User: The target is a PH domain-containing protein from Inquilinus limosus MP06.

Target sequence: MPDFKHTPEQARAAWVAALRSDAYQQSQGALRDVNYHTEKSSFCCLGVACDVFLKLEGRGEWDCDDYFVVGDYDSSTALPDPVAEWLGLSSSLGRLTEEIDYNSIRVARDLTDLNDSAKYSFGDIADLIEGGKVALSHIPARNQ

Starting minibinder: DLEKVLKFANKILKEVEEGVSEDLKHVLKALKKMKNYKDMDKYLEELSEEADEEEDEDLYEQLRIIIRSGRRVAKKLKKYEEEEEEEEEQ

Here is the predicted structure of the unmutated complex.
Amino acid sequence: MPDFKHTPEQARAAWVAALRSDAYQQSQGALRDVNYHTEKSSFCCLGVACDVFLKLEGRGEWDCDDYFVVGDYDSSTALPDPVAEWLGLSSSLGRLTEEIDYNSIRVARDLTDLNDSAKYSFGDIADLIEGGKVALSHIPARNQ
Amino acid sequence: DLEKVLKFANKILKEVEEGVSEDLKHVLKALKKMKNYKDMDKYLEELSEEADEEEDEDLYEQLRIIIRSGRRVAKKLKKYEEEEEEEEEQ
């Protein structure tokens, strides 16, 4: 068992709280985008999770190319494996338990789709996480 | 400048390539050849539509990572092109 300070339930609750706060500006495509001149940072919903992990677990770091690095794992576009494990997610992209239609011909299959393509707000995404719509690693879907 | 953007693109796409099946390496090659925002954005949208229909979950996830990495590159190309246009106007 990883030596995390928080349970996955506590981790997801902190992520939801962060998404609902005014602490993070939303962006698309990457975990984090830092404007060097203004020093402003923006995050996708998964990037918020990485930053919450850093603050609560005291582990990981952002590098100069906006990769989030935890030990030997790194990514700029998906959760590094330790962060996904910390959250109890089955997918580094935040796979949804069921696809979500967001226009007449497109579907979203994970949180990155919702954040990037469907233009869901952080509040919308927080509601989905809290409502059990993001697939967890320990419980298979029962209504298949 | 453009050379800096292309070096960034090579880094990002090469790191993705390490986790990508042979079936999708042609996508990475195509992205590496693109030198302007409009062409790359169009191709990435076509890939996104293809990913919606992908039944193999591993290929789907690999496509999504490629698309997001490509959008990082496209964003820098767009910024470069906007800065070049501003310089020509001054």

All structures and binding changes here are computed predictions, not laboratory measurements.

The first candidate has K to N at position 11, A to W at position 51 and E to D at position 61. What happens?

Reply: The modelled interface deteriorates sharply. In helix 1, binder K11 loses its salt bridge to target D65 and its packing against target Y67. In helix 3, W51 lacks the backbone hydrogen bond that A51 makes with target R109. Binder D61 gains a salt bridge to target R95, but the individual effects cannot be separated. The starting design remains the parent sequence.

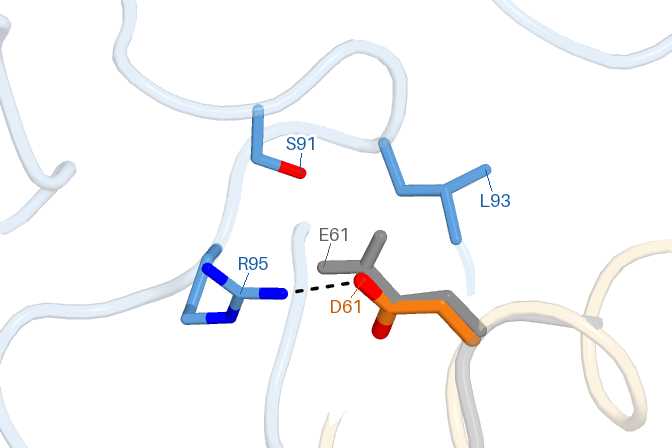
E to D at position 61 near target S91, L93 and R95, with the old side chain gray, the new one orange and target residues blue. These views use one predicted model apiece and draw its polar contacts as dashes; only those that persist from model to model count as bonds in the text.

User: What about K to E at position 11?

Reply: Predicted affinity is essentially unchanged, and the mutation is not kept. E11 gives up the lysine's contacts with target D65 and Y67, which suggests they are dispensable.

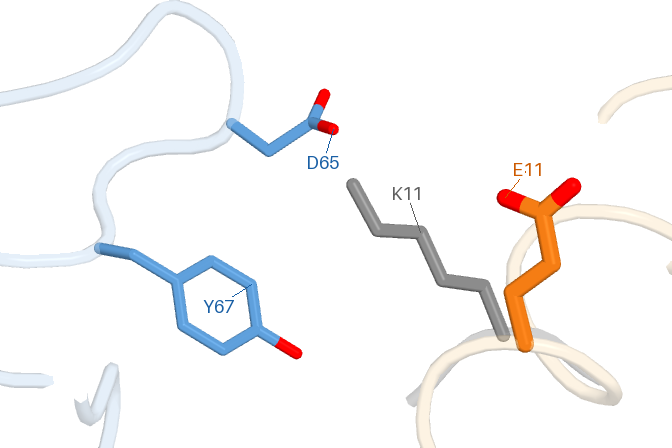
K to E at position 11, beside target D65 and Y67.

User: And A to E at position 51?

Reply: The predicted effect is strongly negative. Binder A51 hydrogen-bonds to target R109 through its backbone, and a larger, charged side chain may disturb that approach. The complex cannot be modelled reliably, so the cause is uncertain.

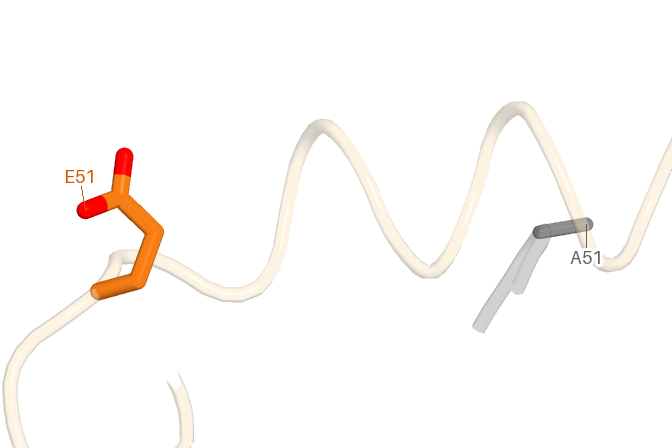
A to E at position 51, overlaid on the parent's pose, with no target residue close enough to draw.

User: How does F to Y at position 8 fare?

Reply: Predicted affinity is lower. Both rings only graze target D65 from helix 1, so the contacts do not explain the cost of the added hydroxyl.

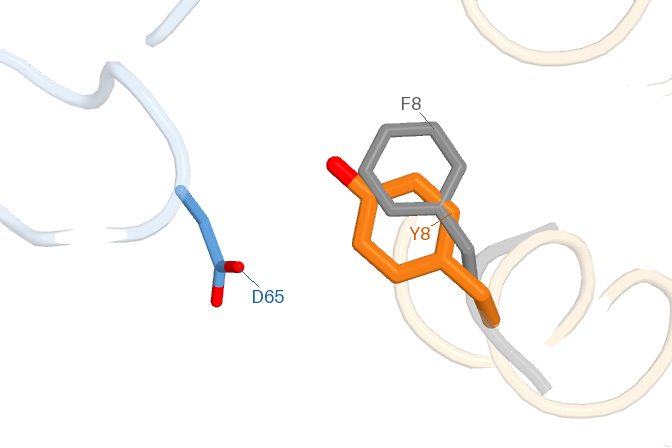
F to Y at position 8, near target D65.

User: What does K to E at position 75 do?

Reply: The modelled interface holds about level, and the parent sequence keeps K75. Reversing this charge in helix 4 removes a salt bridge to target D33, and binder S48 loses a hydrogen bond to target R106. Neither seems essential.

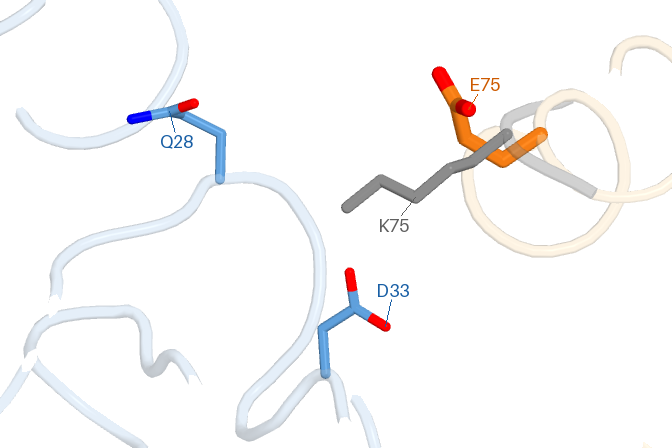
K to E at position 75, with target Q28 and D33.

User: Next is R to F at position 72.

Reply: Predicted affinity is much lower. From helix 4, binder R72 lies against target A30 and S76, hydrogen-bonding to S76 and the backbone of D65. Phenylalanine cannot donate those bonds, which may be why no dependable binding arrangement emerges.

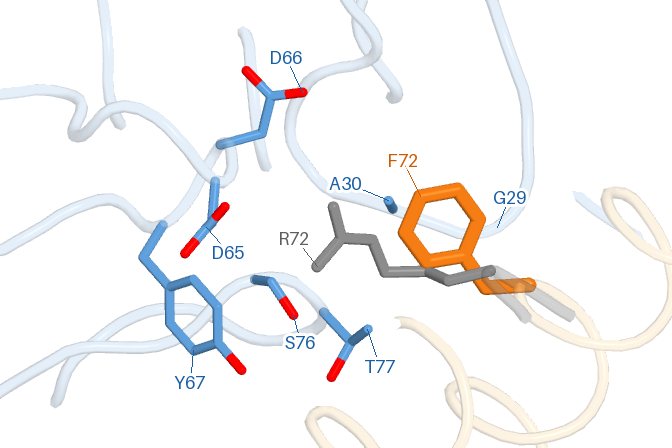
R to F at position 72, among target A30, D65, S76 and T77.

User: What about Y to L at position 60?

Reply: The predicted effect is negative. Binder Y60, in helix 4, rests against target R109 and hydrogen-bonds to target D110 and D113. Leucine has no hydroxyl and only brushes R109. Binder D52 also loses its salt bridge to target R106, and new contacts from binder E61 to target S91 and S92 apparently do not compensate.

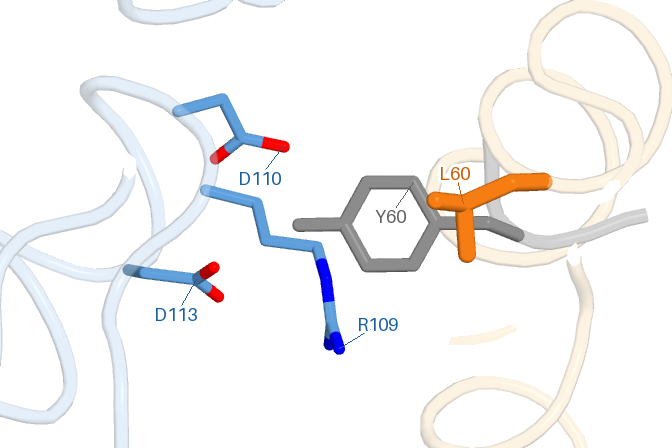
Y to L at position 60, facing target R109, D110 and D113.

User: And E to D at position 61 by itself?

Reply: The modelled interface improves, and this candidate becomes the parent sequence. The shorter acid in helix 4 still lies against target L93 and adds a salt bridge to target R95, while binder R64 gains a hydrogen bond to the backbone of target T112. These gains seem to outweigh D61's proximity to the like-charged target D110, along with the lost links from binder E57 to target R109 and binder Y60 to target D110.

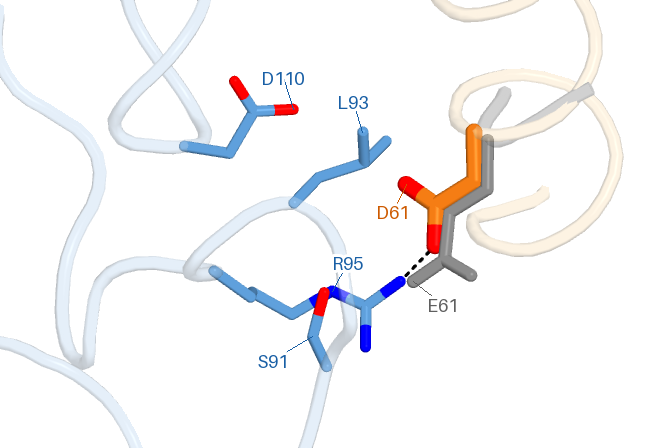
E to D at position 61, with target L93, R95 and D110.

User: On that background, what does K to N at position 11 do?

Reply: Predicted affinity is lower. N11 loses the contacts with target D65 and Y67, and binder I12 comes away from Y67 too. Glutamate gave up the same lysine contacts without clear cost, so the missing salt bridge is not a sufficient explanation. Asparagine's weaker preference for helices may contribute.

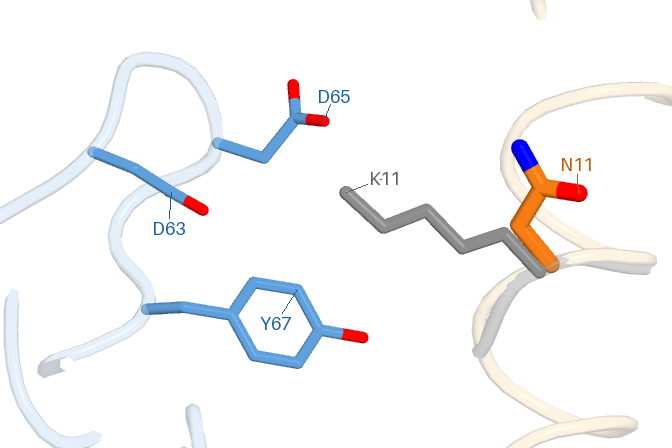
K to N at position 11, near target D63, D65 and Y67.

User: Now F to N at position 8, K to H at position 11 and R to N at position 72.

Reply: Together they have a large negative predicted effect. Binder N8 and H11 make only glancing contact with target D65 and Y67, respectively. Binder N72 seems too short to reproduce the arginine's hydrogen bonds to target S76 and the D65 backbone. That fits the phenylalanine result, although the blame may be shared.

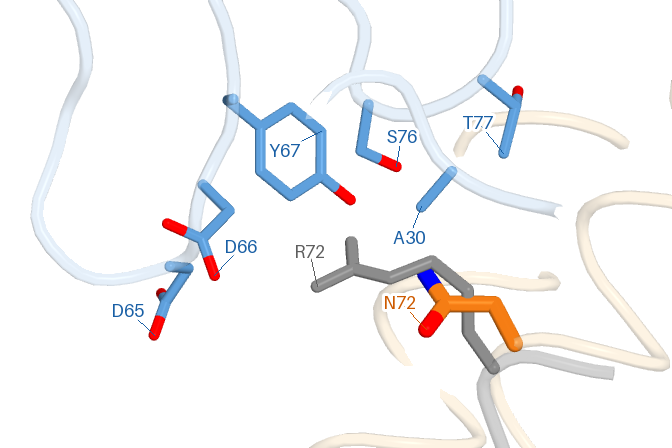
R to N at position 72, with target A30, D65 and S76.

User: What about E to D at position 54, I to R at position 65 and S to F at position 69?

Reply: The modelled interface deteriorates badly, leaving no trustworthy placement of the binder. In the parent sequence, loop residue E54 makes a backbone hydrogen bond to target R109, while in helix 4, I65 sits against target L93 and S69 skims target T77. Bulkier residues could crowd this face, but no single mutation can be held responsible.

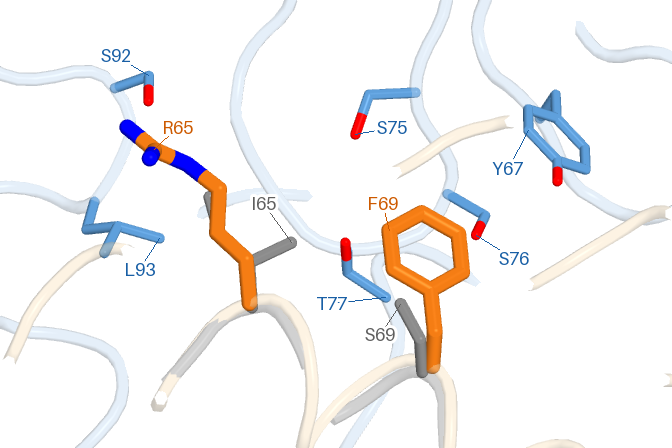
I to R at position 65 and S to F at position 69, overlaid on the parent's pose near target T77 and L93.

User: How does K to Y at position 79 turn out?

Reply: Predicted affinity is higher, and Y79 joins D61 in the parent sequence. The lysine, well along helix 4, has no lasting contact with the target. Tyrosine packs against target Y36, probably extending the interface by burying aromatic surface.

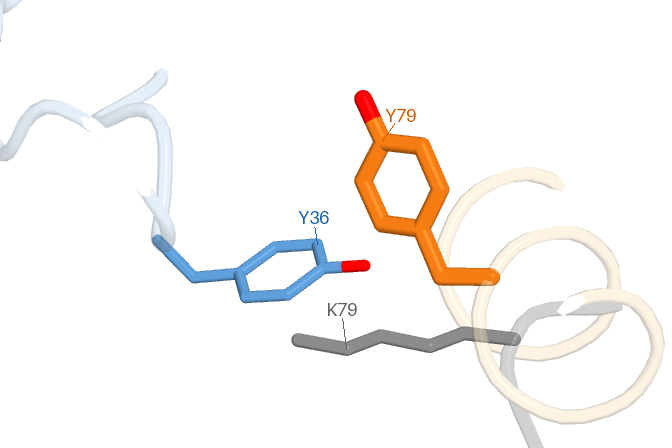
K to Y at position 79, beside target Y36.

User: Next come E to G at position 15, R to L at position 64 and R to N at position 68.

Reply: The predicted effect is severely negative, and the binder's position becomes uncertain. In the parent sequence, E15 hydrogen-bonds to target Y67. From helix 4, R64 forms salt bridges with target D113 and D116 and hydrogen-bonds to target T112, while R68 pairs with D116 and bonds to the backbone of target G29 and T77. Removing both positive charges from this acidic patch is a plausible cause, though glycine may also loosen helix 1.

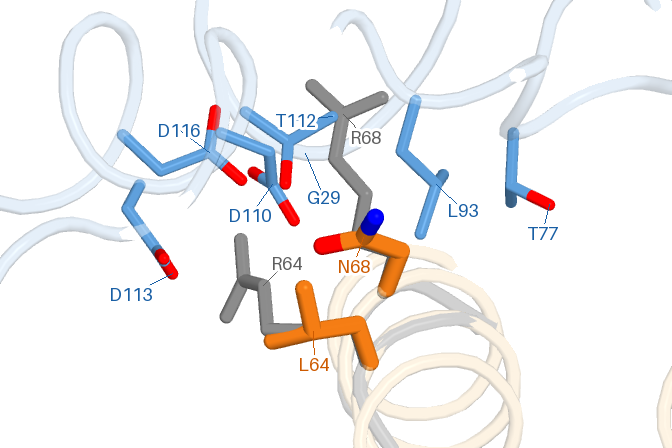
R to L at position 64 and R to N at position 68, overlaid on the parent's pose by target T112, D113 and D116.

User: And D to A at position 52?

Reply: Predicted affinity is far lower. Binder D52, in helix 3, forms a salt bridge with target R106 and a backbone hydrogen bond with target R109. Alanine merely rests against R109, and hydrogen bonds from binder S48 and E54 to these arginines disappear as well. The aspartate appears to organize this whole region.

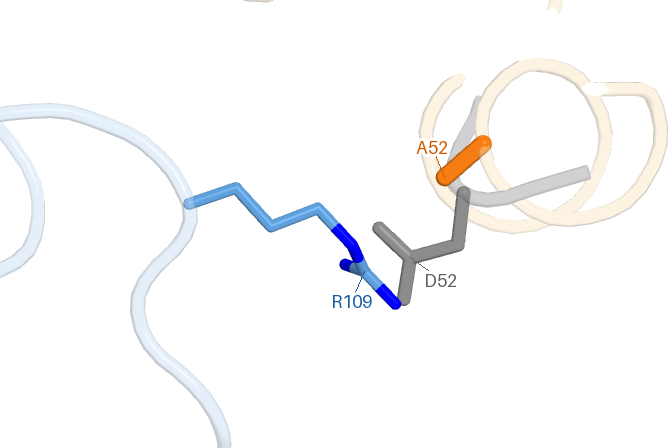
D to A at position 52 near target R109, with the old binder overlaid on the new pose.

User: What does I to Y at position 65 give?

Reply: A large deterioration of the modelled interface, with no credible docking. Binder I65 makes a hydrophobic contact with target L93, and the larger tyrosine may not fit there. The earlier candidate containing R65 is consistent with limited room.

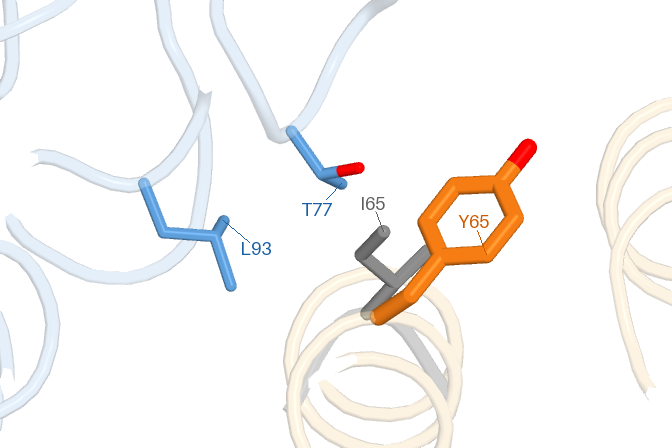
I to Y at position 65, overlaid on the parent's pose near target T77 and L93.

User: What about R to H at position 64, R to Y at position 68 and E to D at position 83?

Reply: Predicted affinity is again much lower, and the complex is too uncertain to read contacts from. Histidine and tyrosine are mostly neutral, making them unlikely substitutes for the arginines at target D113 and D116. Shortening binder E83 could also break its hydrogen bond to target Y36, so the cause is not isolated.

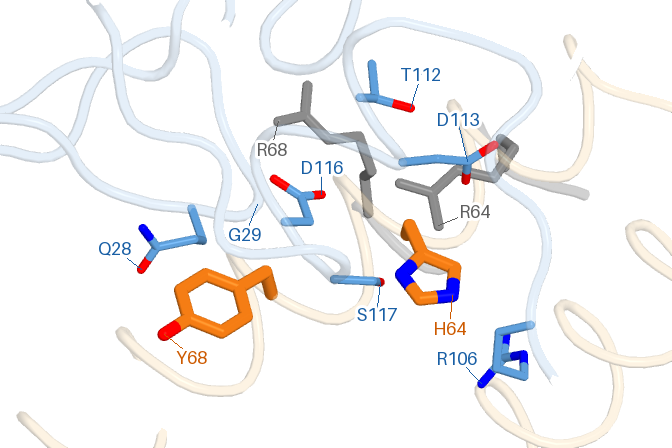
R to H at position 64 and R to Y at position 68, overlaid on the parent's pose near target G29, D113 and D116.

User: And R to T at position 64 alone?

Reply: The modelled interface deteriorates greatly. Threonine touches target L93 but makes none of the arginine's bonds to target T112, D113 and D116. The binder shifts, and its F8 and K11 lose their target contacts. This suggests that R64 anchors the overall orientation.

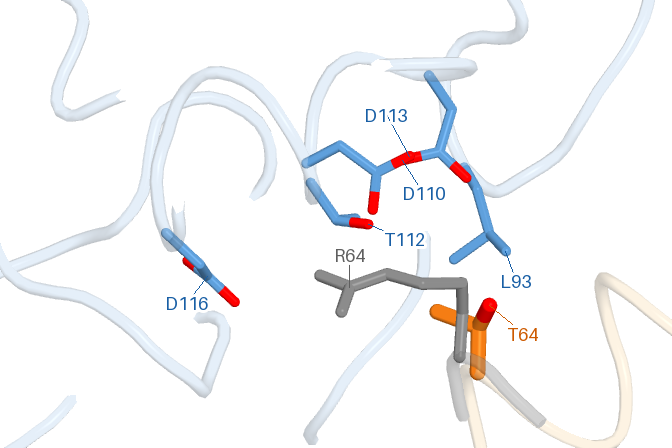
R to T at position 64, with target L93, T112, D113 and D116.

User: How about I to V at position 12, E to I at position 54 and R to M at position 71?

Reply: The predicted effect is positive, and all three mutations enter the parent sequence. Binder M71, in helix 4, packs against target Q28 and G29, where arginine had no stable contact. Binder I54 preserves the backbone hydrogen bond to target R109, while binder V12 touches target Y67 more lightly than isoleucine did. The methionine's packing is a plausible source of the gain, but it is not tested separately.

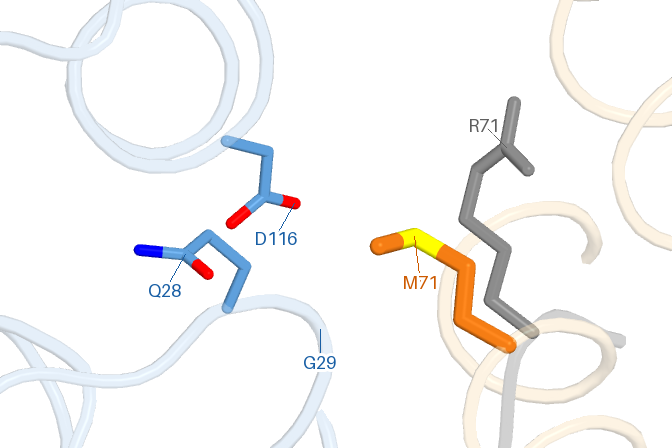
R to M at position 71, with target Q28, G29 and D116.

User: Which design is best overall, and what does this target want from a binder?

Reply: That last candidate is best, carrying V12, I54, D61, M71 and Y79. Its interface is modelled with confidence, and its predicted affinity is much higher than the starting design's.

Final sequence: DLEKVLKFANKVLKEVEEGVSEDLKHVLKALKKMKNYKDMDKYLEELSEEADEIEDEDLYDQLRIIIRSGMRVAKKLKYYEEEEEEEEEQ

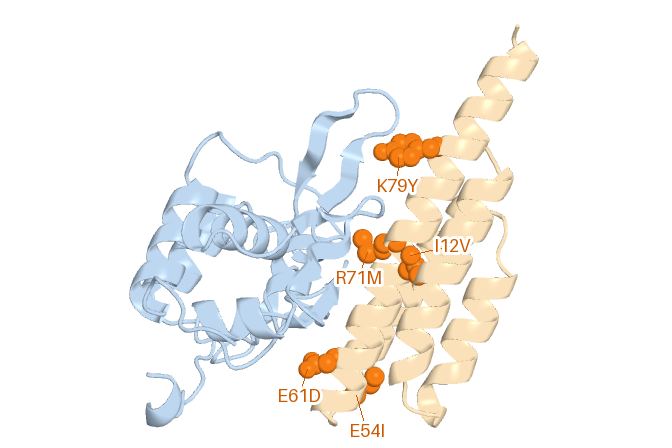
The final complex, with the target pale blue, the binder pale orange and side chains that differ from the start as orange spheres.

The predictions favor arginines along binder helix 4: R64 at target T112, D113 and D116, and R72 at target S76 and the D65 backbone. R68 also looks central, though it is never mutated alone. The target's own arginines suit aspartates, with binder D52 at R106 and binder D61 at R95, while binder Y60 lies against target R109 and hydrogen-bonds to target D113.

Further out, the predictions favor added packing, from binder Y79 on target Y36 and possibly binder M71 on target Q28 and G29. The salt bridges of binder K11 and K75 appear optional, although asparagine at position 11 is disfavored. They argue against enlarging binder A51 or I65, adding a hydroxyl to binder F8, or trading away the polar groups at binder positions 52, 60, 64 and 72.